User: A phenylalanine sits beside an arginine on a helix of the target, calpastatin, where this minibinder is modelled to dock.

Target: MPPTDPFSLERFVMAQTPLLDTALAELRQGRKQSHWMWFVFPQARGLGSSSTARFYGLRSLDEARAYLAHPLLKARLEQATQTVLALGAIDLHALFGSPDDKKFLSSMSLFALASPTTDTPFHQALERWNKGRPDEATLRFLGQPPPTA

Starting binder: MSIFSEFFSEEELEELESLLSNKDEEADEELDKIIMRMMETLGKDEKNPNTKKASLALLDMMDRY

The predicted pose of the binder on its target:
């Protein structure tokens, strides 16, 4: 019997199973073309309004921490993040388009805040594209102080 | 929808569309249940190329609402 899944993280495993290879291929090619953003780079739930955003959005910092404690989901998120980092100092808009370029940074902000250390790929992405700072919308959603206040 | 016919009954698809169209928060729990069930069905055969197509189509449908 698998352990209890109080945050229903299995929803991410299920979505990723048929589609993660497609997402990684598109990232390596430098252009996102398919609809996988919310479950490959999860974000705080309040940052979108679609049924996809509601279903896949993470509701709390505790849920994000549980995501990183899940061995498979952690490995997949790190793999996807490292695939973006491997492209170098590219323009995120060219890779993701709008608004997915901002959604990527929101995801990196969430998981940087959820991480117990600062030597993660999520922190590296924030250093490269967001001046090392989490985005303010994610901080507000989580009830965290702004990075400069 | 021929892309879904291998995996889902027409009745399931009609229920999904009805729940996606319903903006009441009370429908959200039932919507979550049907999405989980449908994704579980699609996840059973990772190597079937129709699973990938059906998964993308399902997610595209969800994004419209």
């Amino acid at each position: 019997m698998p352990p209890t899944d109080p945050f229903s993280l299995e929803r991410f495993v299920m979505a990723q199973t048929p589609l993660l290879d497609t997402a990684l291929a598109e990232l390596r090619q430098g252009r996102k073309q398919s609809h996988w953003m919310w479950f490959v780079f999860p974000q705080a739930r309040g940052l979108g309004s679609s049924s996809t955003a509601r279903f896949y959005g993470l509701r709390s910092l505790d849920e994000a921490r549980a995501y990183l404690a899940h061995p498979l989901l952690k490995a997949r998120l790190e793999q996807a993040t490292q695939t973006v980092l491997a492209l170098g100092a590219i323009d995120l808009h060219a890779l993701f388009g709008s608004p997915d370029d901002k959604k990527f940074l929101s995801s990196m902000s969430l998981f940087a805040l959820a991480s117990p250390t600062t030597d993660t790929p999520f922190h590296q992405a924030l250093e490269r594209w967001n001046k090392g700072r989490p985005d303010e919308a994610t901080l507000r959603f989580l009830g965290q102080p702004p990075p400069t206040a | 929808m021929s892309i879904f016919s291998e995996f889902f009954s027409e009745e399931e698809l009609e229920e999904l569309e009805s729940l996606l169209s319903n903006k009441d928060e009370e429908a959200d729990e039932e919507l979550d249940k049907i999405i989980m069930r449908m994704m579980e069905t699609l996840g059973k055969d990772e190597k079937n190329p129709n699973t990938k197509k059906a998964s993308l189509a399902l997610l595209d449908m969800m994004d419209r609402y």

How should I read the effects of mutations?

Model: The structures and outcomes all come from a structural model, so they are plausible but unverified predictions. Each design mutates the baseline, the best binder so far.

User: What about D28W, L31Y, I35M and M36H? Binder Asp28 salt-bridges target Arg54, which Leu31 grazes. Binder Ile35 and Met36 touch that target phenylalanine, Phe55, and Met36 also reaches target Arg11 and Met14.

Model: Predicted affinity falls. No reliable pose emerges, so contacts cannot explain why.

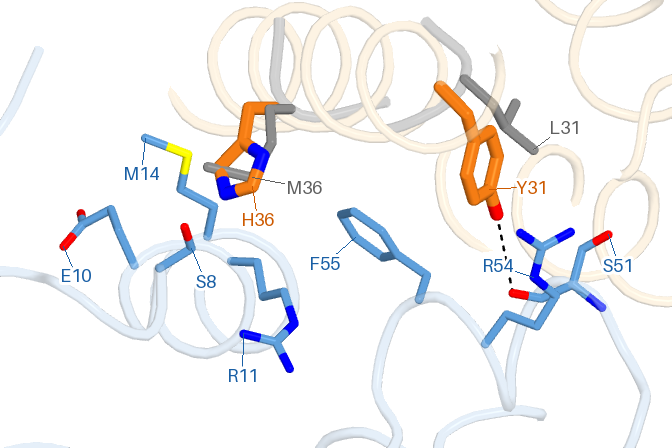
M36H and L31Y near target Met14, Arg54 and Phe55, with old side chains gray, new ones orange and target residues blue. Only one of the repeated predictions is pictured each time, with dashes for its possible hydrogen bonds; only those that persist from model to model count as bonds in the text.

User: And D32N, M36F, K52T and Y65H? The originals respectively salt-bridge target Arg54, cover Met14, hydrogen-bond Thr22 and brush Ser50.

Model: Computed binding goes down, with the binder's placement too uncertain to blame any one mutation.

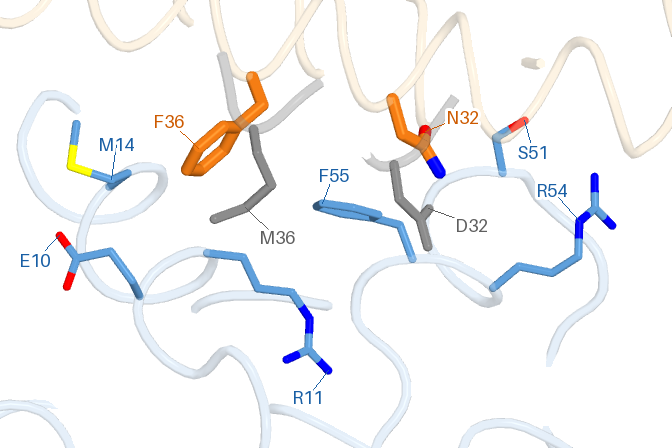
M36F and D32N near target Met14 and Phe55.

User: How about D32E, M39K, S55D and D63E? These positions meet target Arg54, Met14, Leu19 and His35, respectively.

Model: They are predicted to diminish binding. There is no dependable pose, though new charges beside nonpolar Met14 and Leu19 could be costly.

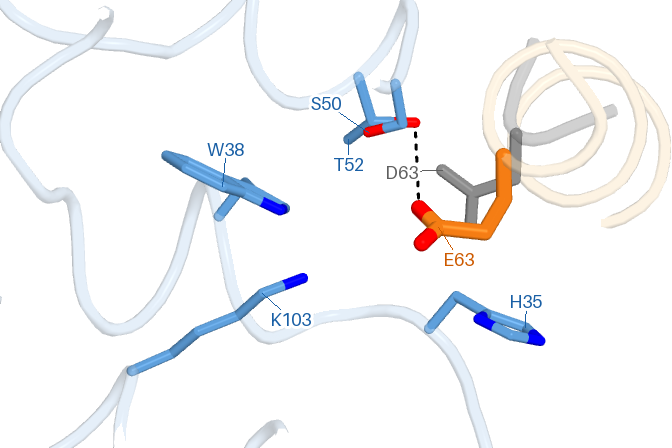
D63E near target His35 and Thr52.

User: What does S55M do alone? This serine, in binder helix 3, rests against target Leu19.

Model: Predicted affinity rises, making this the baseline. Methionine reaches target Ala15 and Pro18 as well as Leu19, and binder Lys52 now touches Leu19 too. A longer, flexible side chain probably fills this hydrophobic patch better than small, polar serine.

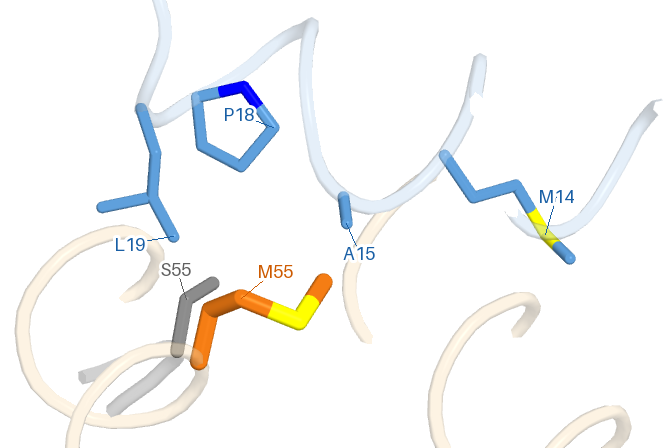
S55M beside target Ala15, Pro18 and Leu19.

User: And I35V with L59I? Binder Ile35 touches target Phe55, while binder Leu59 lies against target Phe39 and Tyr56.

Model: Computed binding goes up, and both mutations carry forward. Their partners are unchanged. The beta-branched replacements may fit these rings better, but neither can be credited separately.

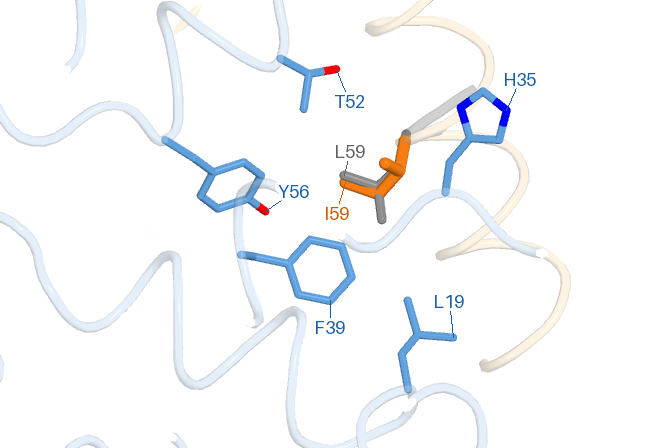
L59I beside target Phe39 and Tyr56.

User: What about E46K? In the baseline, this loop glutamate has no persistent target contact.

Model: Predicted affinity holds about level, so the baseline stays. Lysine finds no partner either, which probably explains why reversing the charge matters little.

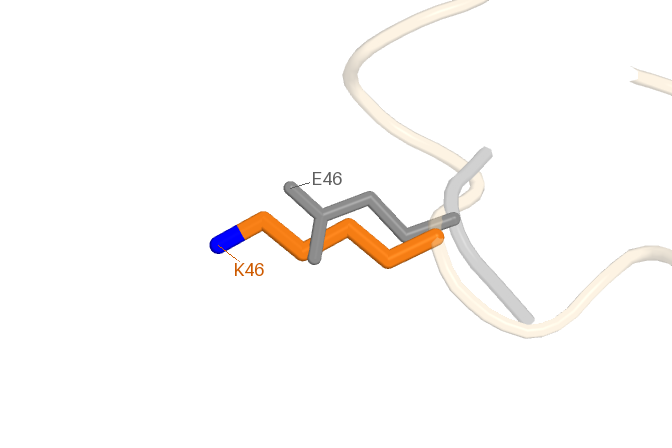
E46K, with no target residue close enough to draw.

User: Consider S21A, D28E, G43S and I59L. Binder Ser21 and Gly43 lack steady contacts, Asp28 pairs with target Arg54, and Ile59 meets target Phe39 and Tyr56.

Model: This design is predicted to diminish binding. Binder Glu28 keeps the salt bridge, Ser43 touches target Met14, and Leu59 adds a backbone hydrogen bond to target Thr52. However, binder Asp63 loses hydrogen bonds to target His35 and Thr52, perhaps outweighing those gains.

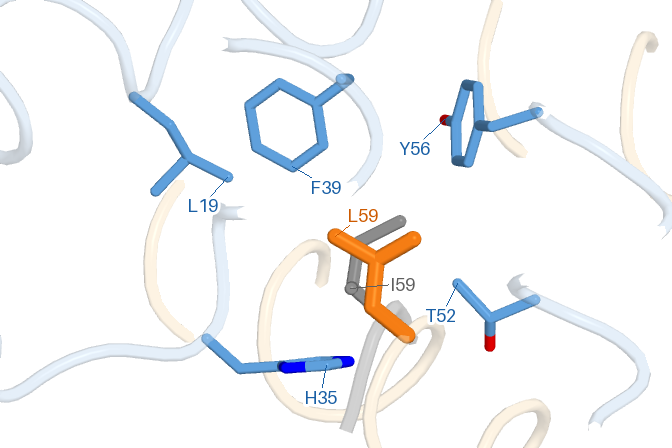
I59L near target Phe39, Thr52 and Tyr56.

User: What of D28Y, L31R, M36W and D60Q? The originals respectively salt-bridge target Arg54, graze it, cover Met14 and Phe55, and touch His35.

Model: Predicted affinity falls. Binder Tyr28 hydrogen-bonds target Arg54, but the salt bridges from positions 28 and 32 vanish, and binder Arg31 brings a like charge close. Binder Trp36 also leaves target Phe55. Poorer charge pairing probably contributes.

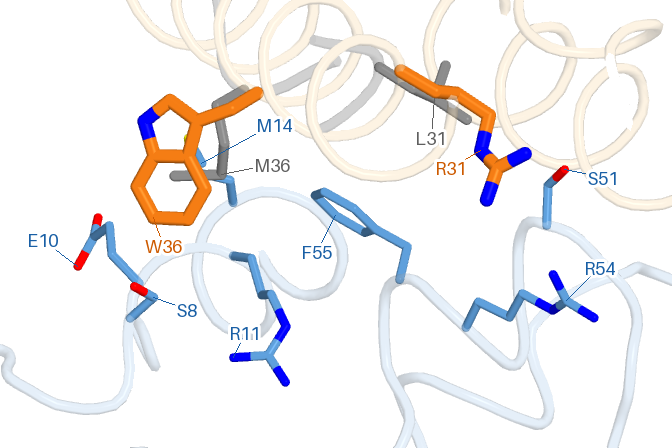
M36W and L31R near target Met14 and Arg54.

User: And M55F alone? The methionine contacts target Ala15, Pro18 and Leu19.

Model: Computed binding goes down sharply. Phenylalanine loses Leu19, and farther away binder Asp32 loses its salt bridge to target Arg54. The rigid ring probably cannot settle where methionine does and shifts the binder.

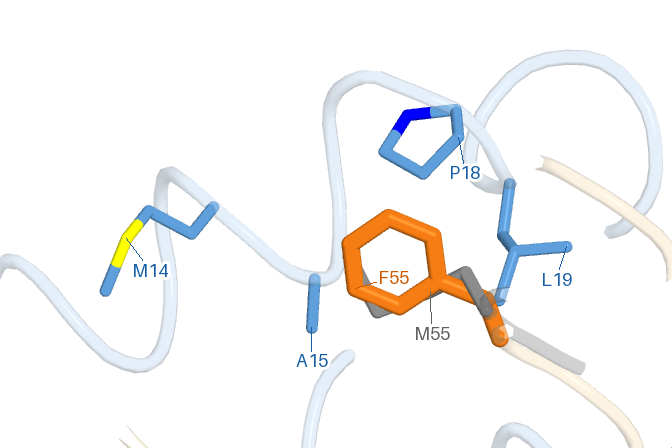
M55F beside target Ala15, Pro18 and Leu19.

User: How do D28E, M39L, G43A and I59W fare? Binder Asp28 pairs with target Arg54, and Met39 touches target Arg11, Met14, Ala15 and Phe55. Binder Gly43 has no steady partner, while Ile59 meets target Phe39 and Tyr56.

Model: They are predicted to boost binding and become the baseline. Binder Trp59 keeps its partners and adds target Trp38 and Thr52. Binder Glu28 retains the salt bridge, Leu39 keeps target Arg11 and Met14, and Ala43 gains Met14. Tryptophan's broad ring plausibly suits the aromatic cluster, though its effect is not isolated.

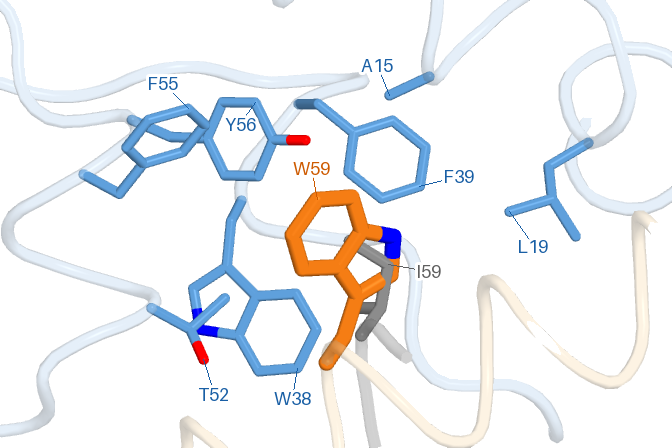
I59W among target Trp38, Phe39 and Tyr56.

User: What about E28D, D32G, E40F and M62Y? The first two positions salt-bridge target Arg54, binder Glu40 touches target Met14, and Met62 meets target Ser51 and Thr52.

Model: Predicted affinity falls steeply, leaving no trustworthy pose. Glycine removes a charge and may loosen helix 2, but that is conjecture.

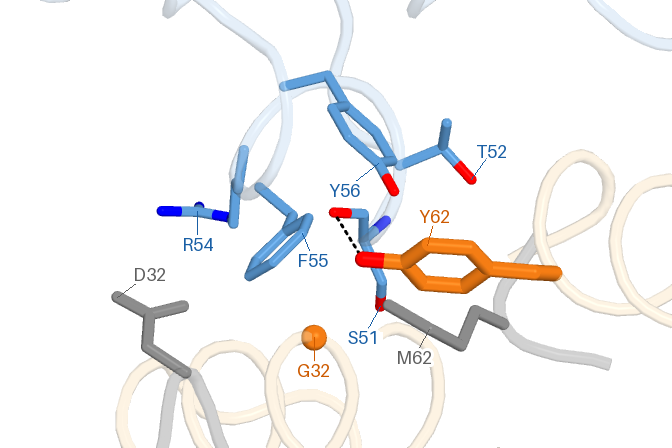
M62Y and D32G near target Thr52 and Arg54.

User: And E40K, K52L, L56E and D63L? The originals respectively touch target Met14, hydrogen-bond Thr22, cover Leu19, and hydrogen-bond Ser50 and Thr52.

Model: Computed binding goes far down, and the docking is uncertain. Removing polar partners while putting charge beside target Leu19 may be responsible.

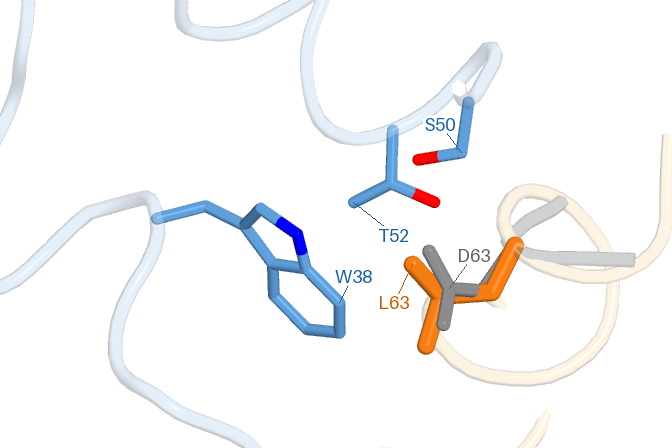
D63L, overlaid on the baseline's pose, near target Trp38, Ser50 and Thr52.

User: Take S21E, D32N, I34L and W59L. Binder Ser21 and Ile34 lack steady contacts, Asp32 pairs with target Arg54, and Trp59 spans the target's aromatic cluster.

Model: These are predicted to diminish binding greatly. Binder Asn32 trades the salt bridge for target Phe55, while binder Leu59 and Asp63 no longer reach target Trp38. The smaller side chain at 59 probably underfills the cluster.

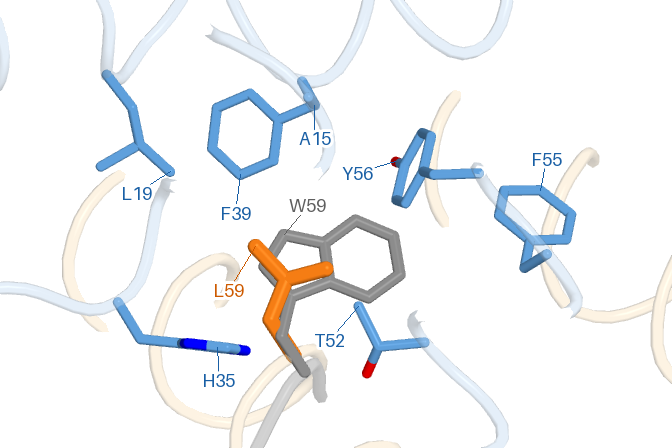
W59L near target Phe39 and Tyr56.

User: What follows from D32E, L39M, L56F and M62L? These positions contact target Arg54, Arg11 and Met14, Leu19, and Ser51 and Thr52, respectively.

Model: Predicted affinity falls a long way. Binder Phe56 and Met39 find new partners, including target His35 and Phe55, respectively. However, binder Glu32 loses the salt bridge, Met39 leaves target Arg11, and Ala43 leaves target Met14. Helix 2 may sit less well.

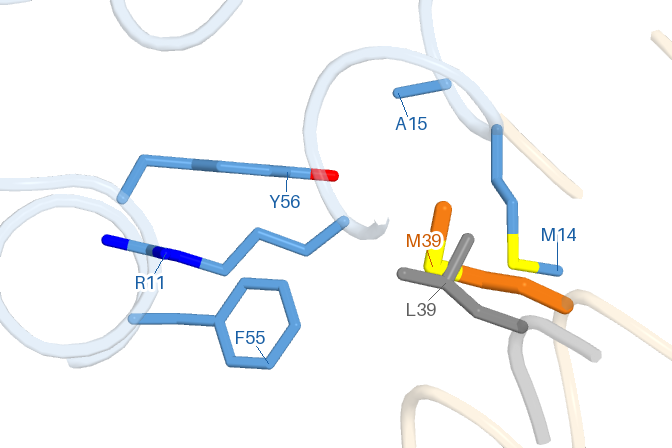
L39M near target Arg11, Met14 and Phe55.

User: How about V35L, L39V, K52V and M55K? In order, the originals touch target Phe55, Arg11 and Met14, Leu19 and Thr22, and the patch around Pro18.

Model: Computed binding goes down heavily. Binder Lys55 swaps hydrophobic packing for hydrogen bonds to the backbone of target Met14 and Thr17. Binder Val39 loses target Arg11, and Val52 loses target Thr22. Burying charge in a nonpolar patch is one likely cost.

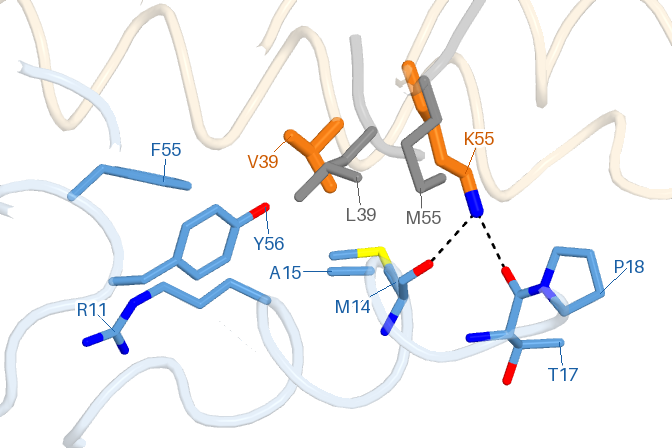
M55K and L39V near target Met14, Thr17 and Pro18.

User: And M36W, L39Y, K52V and Y65L? Binder Met36 and Leu39 share target Arg11 and Met14, Lys52 hydrogen-bonds target Thr22, and Tyr65 skims target Ser50.

Model: Predicted affinity falls sharply. No convincing pose remains, so crowding by the larger rings is only a guess.

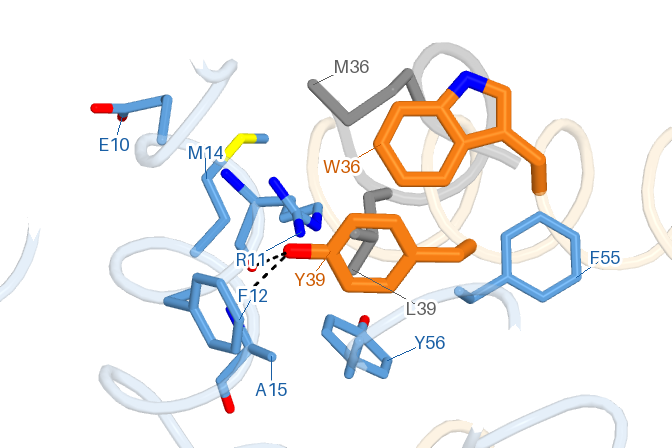
L39Y and M36W near target Arg11, Met14 and Phe55.

User: What about K23Y, D32N, L42F and L56Y? Binder Lys23 and Leu42 lack steady contacts, Asp32 salt-bridges target Arg54, and Leu56 touches target Leu19.

Model: Together they are predicted to boost binding, and they are kept. Binder Tyr56 retains target Leu19, adds His35 and hydrogen-bonds Ser34. Binder Tyr23 lies against target Arg54, Asn32 meets target Phe55, and Phe42 grazes target Pro18. Binder Glu28 switches its salt bridging to target Arg45 and Arg59. The tyrosines may supply useful packing, but no mutation is isolated, and D32N also appears in designs that fare worse.

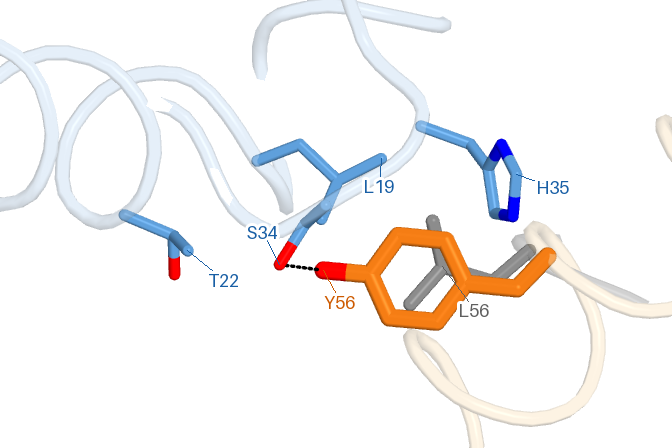
L56Y beside target Leu19, Ser34 and His35.

User: Which design is best overall, and what does this target want?

Model: That last design, whose predicted affinity is far above the start's. It carries K23Y, D28E, D32N, I35V, M39L, L42F, G43A, S55M, L56Y and L59W.

Final binder: MSIFSEFFSEEELEELESLLSNYDEEAEEELNKIVMRMLETFAKDEKNPNTKKAMYALWDMMDRY

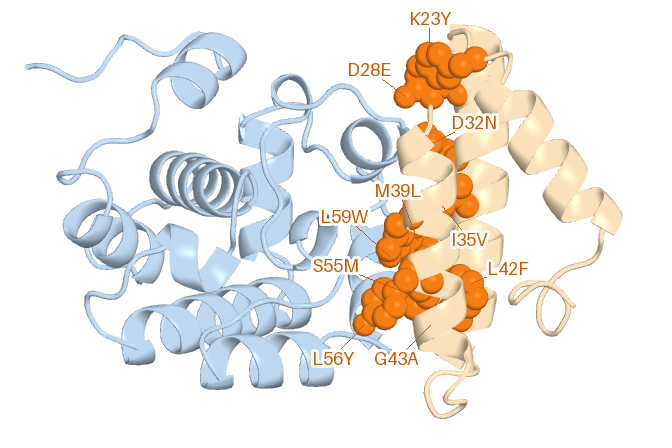
The final complex, with the target pale blue, the binder pale orange and side chains that differ from the start as orange spheres.

On binder helix 3, the predictions favor flexible, nonpolar Met55 against target Ala15, Pro18 and Leu19, the only gain traced to a single mutation. Combined mutations support a large aromatic at 59 against target Phe39 and Tyr56, and tyrosine at binder position 56 to pack and hydrogen-bond near target Ser34. Binder Lys52 and Asp63 supply flanking hydrogen bonds.

On helix 2, they favor modest nonpolar side chains at 35, 36, 39 and 43, covering target Met14 and Phe55. The target's arginines appear to suit an acid at 28, with a loop tyrosine at 23 nearby.

The predictions argue against phenylalanine at 55 and, less certainly, against charge at 55 or 56, rings at 36 or 39, shrinking Trp59, and positive charge beside target Arg54.